Mutating a minibinder against a thermonuclease family protein

The target is a thermonuclease family protein from Pseudomonadota.

Target sequence: MAASVHARVLEGDTVEMFELGNQLTRIRLAGIDAPEKSQPFGQRSRQELSSMVAQRHVTVAGSDKDRYGRLLGTVWLGVTDVNAEQIRKGLAWEYRYHGKPARPDYAILEAEARRQSVGLWSDRAMALA

Starting binder: DSLFDKGMRSLDRLNRFAQDAIAEGIPVSTGRLRKILNRKKKKLKKNIKDKEELKEIQEIVDEIKSRIEELEQ

A model of the two together, with the target as the first chain:
């Protein structure tokens, strides 16, 4: 688990963090899939993630890396699961690989966001974009 | 952030849409879904040369086609 001193948000599911000792780590928020910057809600998703993690002390749980060398992790702001907040606010889809959810707990949160028609769920065709 | 990663995520979103439509009984135009699938497939394959990546693309494309066929029945 790593603590952030300084974070730069690249997309609504991707951050770069400077850890103690000046090491830069790229983190992919595990279990979520945010819209691209050019897609509807893409910039909003980035901005919301930044509002949660920029200039704040967060911790990252997880040690796996994806094929691009990014740390697959859950970002915690105190007791708040930042990955889950992106789902809850309708600013990311829960990630499915070949139709199978990576995090069943996030699928429950997504279903609630969908029922409330927030963010991405204001138009279900957003997934088709 | 690679073209492959972005394209696969886009295809995964189409797959989840089709999966949800089947499970929830949502009426959808399968013709529209096939058109979107072909557009996304062509865009992604245009710049991908890696044989393993092309194989992964075809696997997800086939899975989506199967879900569309299920919606047509």
């Amino acid at each position: 688990m790593a603590a952030s001193v300084h974070a730069r948000v690249l997309e609504g599911d991707t951050v770069e963090m400077f850890e103690l000792g000046n090491q830069l780590t790229r983190i992919r928020l595990a279990g979520i899939d945010a819209p691209e910057k050019s897609q509807p809600f893409g910039q909003r998703s980035r901005q919301e993630l930044s509002s949660m993690v920029a200039q704040r002390h967060v911790t990252v749980a997880g040690s796996d890396k994806d094929r691009y060398g990014r740390l697959l992790g859950t970002v915690w702001l105190g007791v708040t699961d930042v990955n889950a907040e992106q789902i809850r606010k309708g600013l990311a889809w829960e990630y499915r690989y070949h139709g199978k959810p990576a995090r069943p707990d996030y699928a429950i949160l997504e279903a609630e966001a969908r029922r409330q028609s927030v963010g991405l769920w204001s138009d279900r065709a957003m997934a088709l974009a | 952030d690679s073209l492959f990663d972005k394209g696969m995520r886009s295809l995964d979103r189409l797959n989840r849409f089709a999966q949800d439509a089947i499970a929830e009984g949502i009426p959808v135009s399968t013709g529209r879904l096939r058109k979107i699938l072909n557009r996304k497939k062509k865009k992604l394959k245009k710049n991908i040369k890696d044989k393993e990546e092309l194989k992964e693309i075809q696997e997800i494309v086939d899975e989506i086609k199967s879900r569309i066929e299920e919606l047509e029945q």

All structures here are computer models, and every effect on binding is predicted from them rather than measured.

1. Adding F4L and R16K to the binder should make binding weaker. Position 4 gives up only a faint contact. In helix 1, Lys16 lacks the arginine's packing on target Trp93, hydrogen bond to the Glu94 backbone and salt bridge to Glu110. The binder also shifts, and its Arg9 loses target Asp13 and Ala34. Either mutation could be responsible, and the starting design remains the baseline.

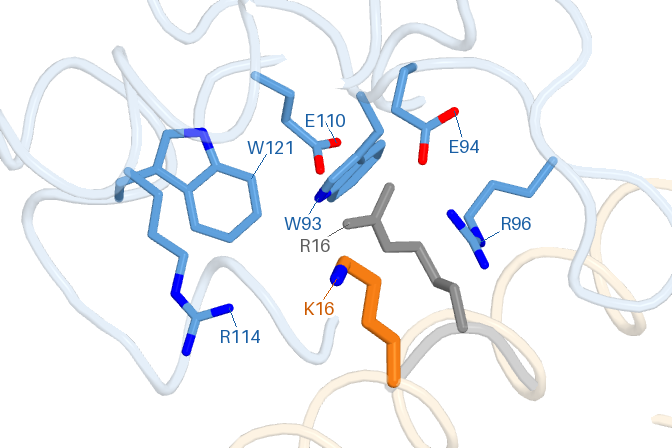
R16K near target Trp93, Glu94, Arg96 and Glu110, with the old side chain gray, the new one orange and target residues blue. The close-ups each come from a single predicted structure, whose polar contacts are dashed; only those that persist from model to model count as bonds in the text.

2. Change: R13V. Predicted hold on the target: far looser. Binder Arg13, in helix 1, pairs with target Asp33 and Glu36, hydrogen-bonds to Gln39 and the Ala34 backbone, and lies against Trp93 and Ala127. The mutant cannot be placed reliably, probably because short, uncharged valine cannot replace this network. The baseline stays.

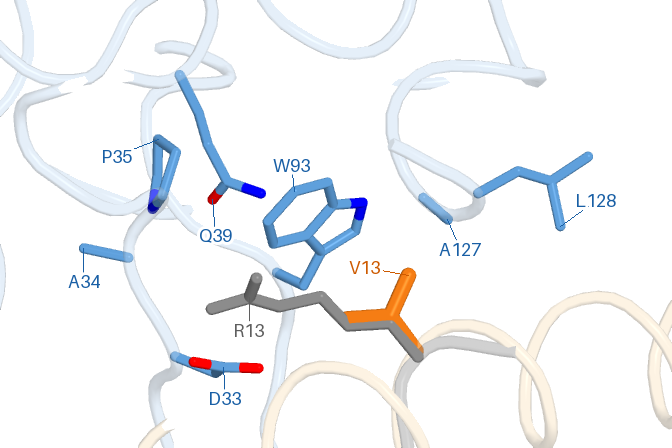
R13V laid onto the earlier design's pose, near target Asp33, Ala34, Gln39 and Trp93.

3. E53L, compared with the baseline, is predicted to enhance affinity greatly. Glutamate and leucine alike only graze target Arg67 from helix 3, so the contacts do not explain the gain. This mutant becomes the baseline.

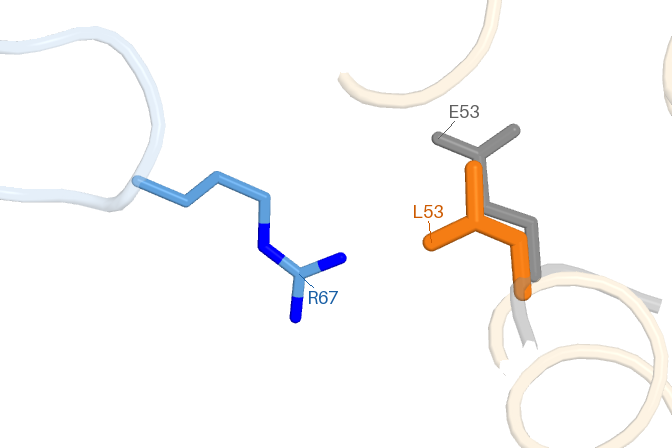
E53L beside target Arg67.

4. According to the prediction, the S2Y and K6R mutant binds about as well as the baseline. In the binder's opening loop, Tyr2 keeps serine's contact with target Tyr68 and also reaches Arg26 and Arg70. Binder Arg6 still rests on target Glu36 and adds a salt bridge to Glu11. The extra contacts bring no clear benefit, and neither mutation is kept.

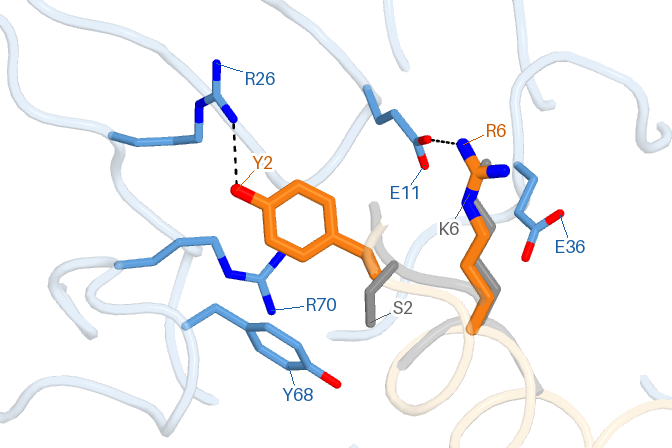
S2Y and K6R with target Glu11, Arg26, Glu36, Tyr68 and Arg70.

5. In terms of predicted binding, N15Y with Q19R makes the binder far inferior to the baseline. In helix 1, Asn15 only brushes the target, while Gln19 hydrogen-bonds to target Arg96 and the Gly99 backbone. An arginine there might be repelled by target Arg96, but the mutant has no trustworthy pose and the bulky tyrosine may also matter. Both are dropped.

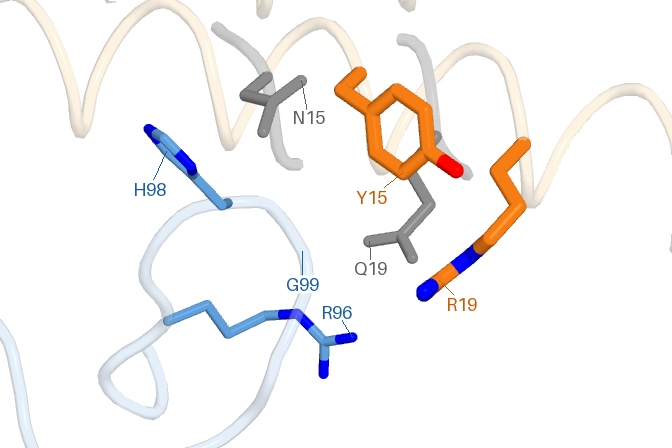
Q19R and N15Y near target Arg96, His98 and Gly99.

6. What R9K does, in the model, is reduce binding sharply. From helix 1, lysine keeps the salt bridges to target Asp13 and Asp33 and adds Glu36, but loses the hydrogen bond to the Ala34 backbone. Binder Arg16 also lets go of the target's Glu94 backbone. Charge alone seems insufficient here, with arginine's broad, hydrogen-donating guanidinium group the better fit. Arg9 stays in the binder.

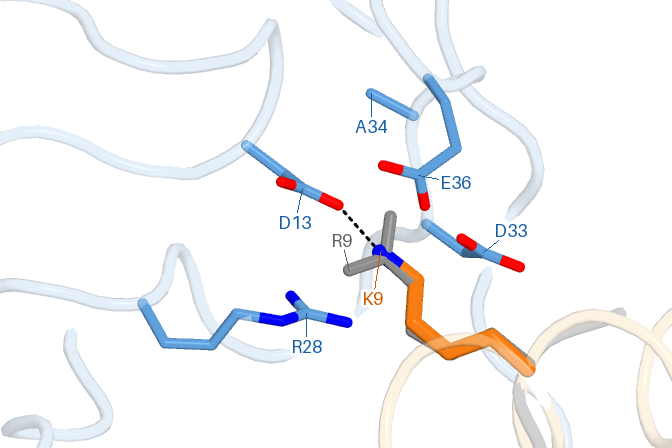
R9K among target Asp13, Asp33, Ala34 and Glu36.

7. Adding D12N and L14V is expected to make binding tighter. Both helix 1 positions go from marginal contact to packing, Asn12 against target Tyr97 and Val14 against target Leu128. Either could supply the gain, and both enter the baseline.

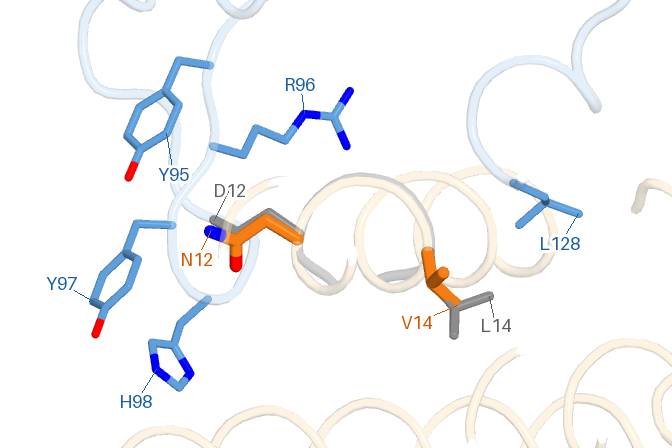
D12N and L14V with target Tyr95, Arg96, Tyr97 and Leu128.

8. Change: R9K with F17L. Predicted hold on the target: far looser. Binder Lys9 again misses the target's Ala34 backbone. Further along helix 1, Leu17 keeps target Leu128 but lacks phenylalanine's contact with Arg124. R9K is already costly alone, so the share due to F17L is unclear. Neither is kept.

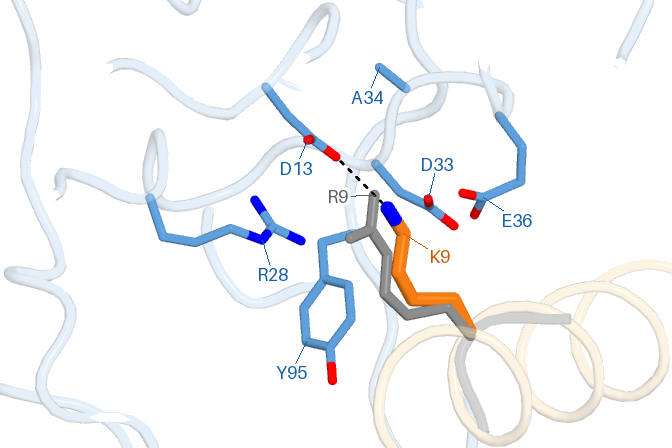
R9K near target Asp13, Asp33, Ala34 and Tyr95.

9. D20S with L53Q, compared with the baseline, is predicted to reduce affinity greatly. Binder Asp20, in helix 1, forms salt bridges with target Arg96 and Arg124, whereas neutral serine only hydrogen-bonds to Arg124 and touches Arg114. Binder Gln53, like leucine, hardly meets target Arg67. The lost charge is a plausible cause, but so is losing the leucine that helps in mutant 3. The baseline stands.

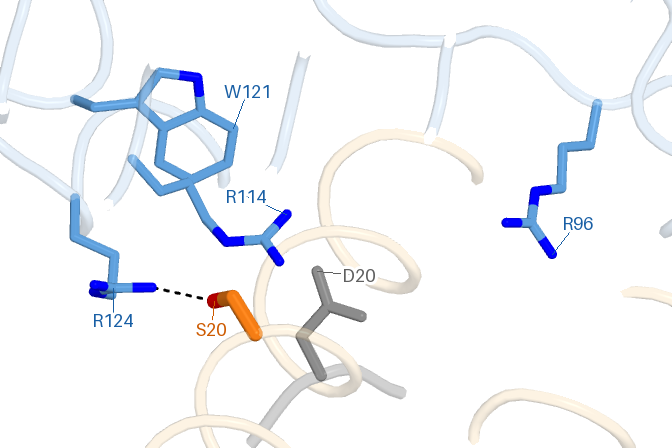
D20S with target Arg96, Arg114 and Arg124.

10. According to the prediction, the M8I mutant binds much like the baseline. Both hydrophobic side chains just skim target Tyr97 from helix 1. New contacts elsewhere, including a hydrogen bond from binder Glu56 to target Tyr97, make no evident difference. M8I is not carried forward.

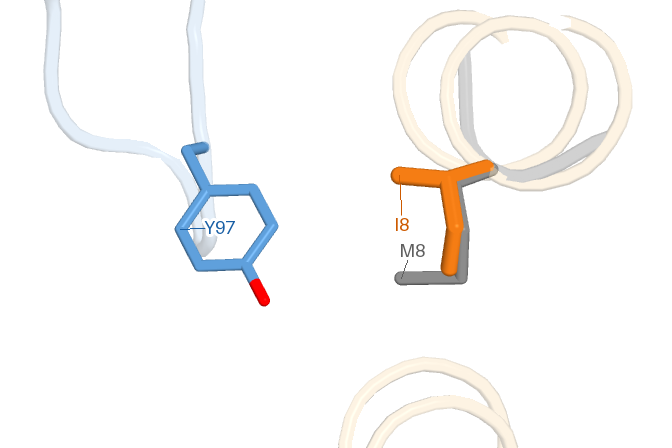
M8I beside target Tyr97.

11. In terms of modelled binding, V14L with D20E makes the binder inferior to the baseline. Restoring Leu14 gives up valine's packing on target Leu128. Binder Glu20 keeps the salt bridges to target Arg96 and Arg124, but its longer side chain brings negative charge near Glu110. Either effect may contribute, and both mutations are discarded.

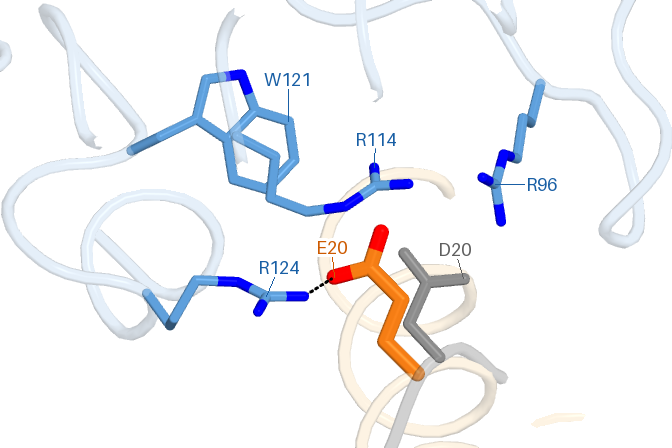
D20E with target Arg96, Arg114 and Arg124.

12. What R16K and K43F do together is boost predicted binding. Binder Lys16 loses target Trp93 but this time holds Glu110 and the Glu94 backbone, gains a salt bridge to Glu94 and avoids the like charge of Arg114. Position 43, in helix 2, has no lasting target contact before or after. Since R16K also appears in the unfavorable mutant 1, its effect may depend on context, or K43F may help indirectly. Both join the baseline.

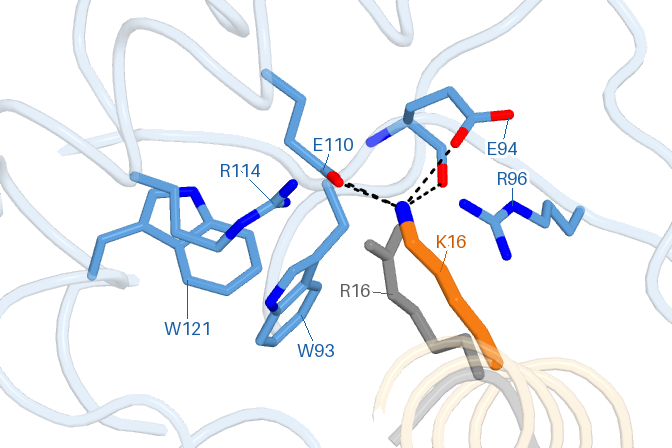
R16K among target Trp93, Glu94, Glu110 and Arg114.

13. Adding R13V and F17D is expected to make binding far weaker. Neither new side chain engages the target steadily. Gone are arginine's network around target Asp33 and phenylalanine's packing on target Arg124 and Leu128, the latter a poor partner for aspartate. R13V could account for the drop alone, as mutant 2 suggests. The baseline is unchanged.

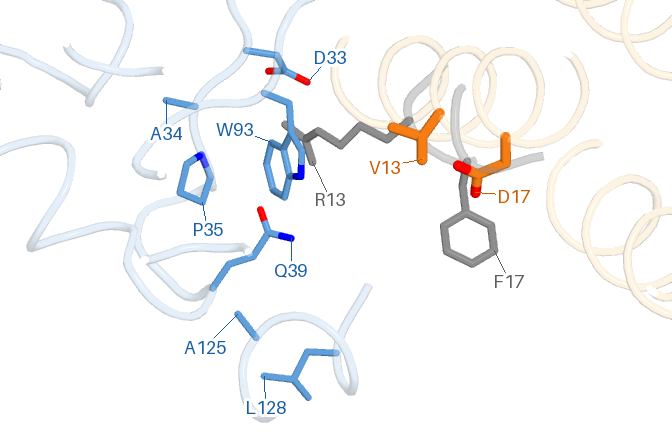
R13V and F17D near target Asp33, Gln39, Trp93 and Leu128.

14. Change: D1A with R13P. Predicted hold on the target: far looser. The binder's first residue hardly engages the target in either form. Pro13 touches target Trp93 but makes none of arginine's polar contacts, and binder Arg9 loses target Asp33 and Ala34. Proline, which can also distort a helix, is the likelier cause. Neither mutation is kept.

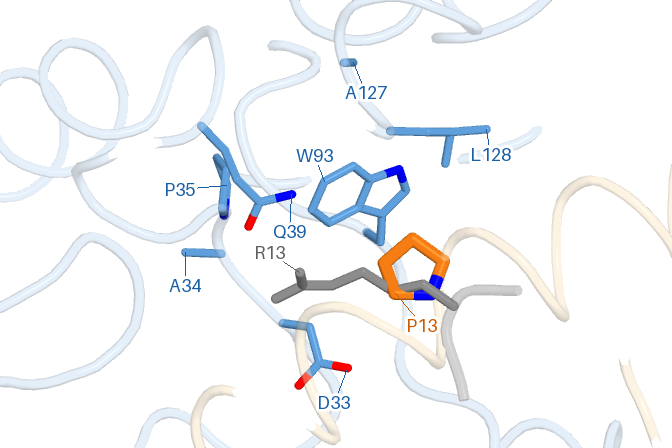
R13P near target Asp33, Ala34, Gln39 and Trp93.

15. D20Y, compared with the baseline, is predicted to reduce affinity greatly. Tyrosine hydrogen-bonds to target Glu110 and leans on Arg114, but forfeits the salt bridge to Arg96. Binder Arg13 also loses its hydrogen bonds to target Ala34 and Gln39, suggesting that the bulky, neutral ring disturbs how helix 1 sits. The baseline keeps Asp20.

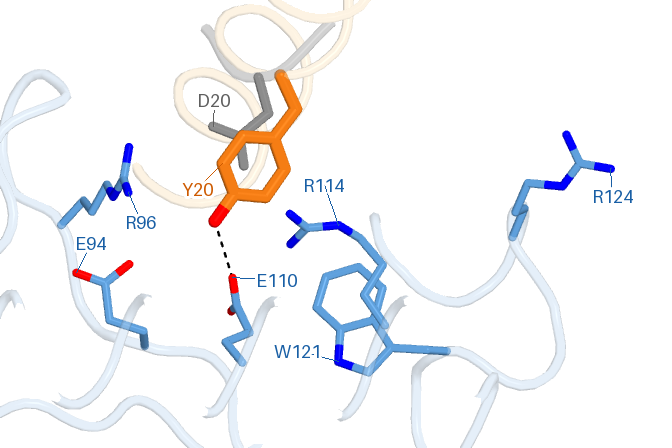
D20Y among target Arg96, Glu110, Arg114 and Arg124.

16. According to the prediction, the K6S and K16R mutant binds about as well as the baseline. Binder Ser6 loses lysine's salt bridge to target Glu36. Binder Arg16 regains target Trp93, but lacks the Glu94 salt bridge and again approaches Arg114. The effects may each be small or may cancel, and the baseline is retained.

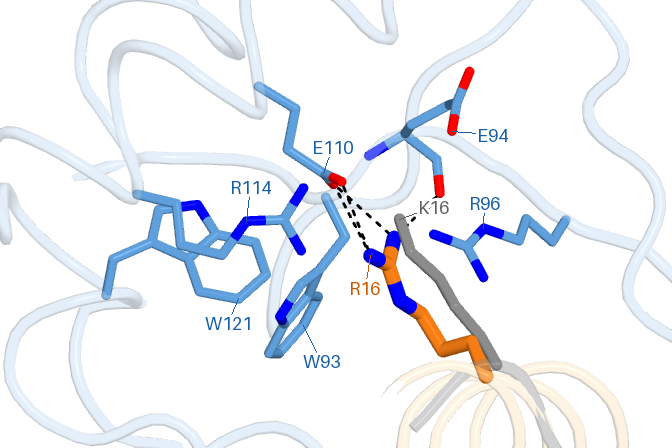
K16R among target Trp93, Glu94, Glu110 and Arg114.

The best design carries D12N, L14V, R16K, K43F and E53L. Its interface is modelled with confidence, and it is predicted to bind far better than the start.

Final binder: DSLFDKGMRSLNRVNKFAQDAIAEGIPVSTGRLRKILNRKKKFLKKNIKDKELLKEIQEIVDEIKSRIEELEQ

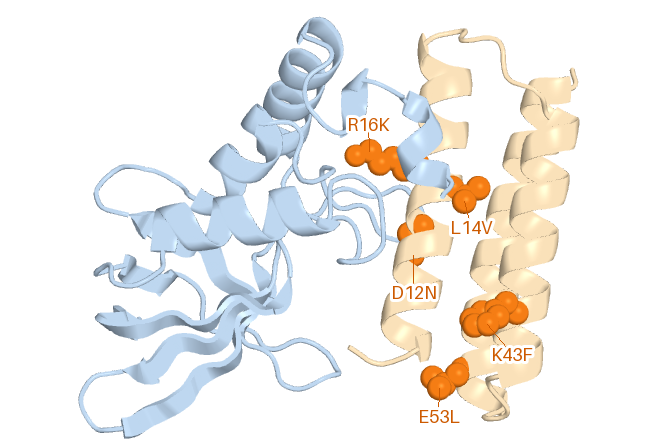
The final complex, with the target pale blue, the binder pale orange and side chains that differ from the start as orange spheres.

The predictions favor an interface carried by helix 1 of the binder. Position 9 calls for arginine, to reach target Asp13, Asp33 and the Ala34 backbone, and so does position 13, facing target Asp33, Ala34, Gln39 and Trp93. Position 20 does best with a short acidic side chain beside target Arg96, while position 16 can pair with target Glu110 through either lysine or arginine. Hydrophobic Val14 and Phe17 cover target Leu128, and neutral Asn12 meets target Tyr97, though none is tested alone. Leucine at binder position 53 is strongly favored for reasons the contacts do not show.

The models argue against lysine at position 9, valine or proline at 13, tyrosine at 20, and the pairing of N15Y with Q19R. They give little reward for extra contacts near the binder's N-terminus.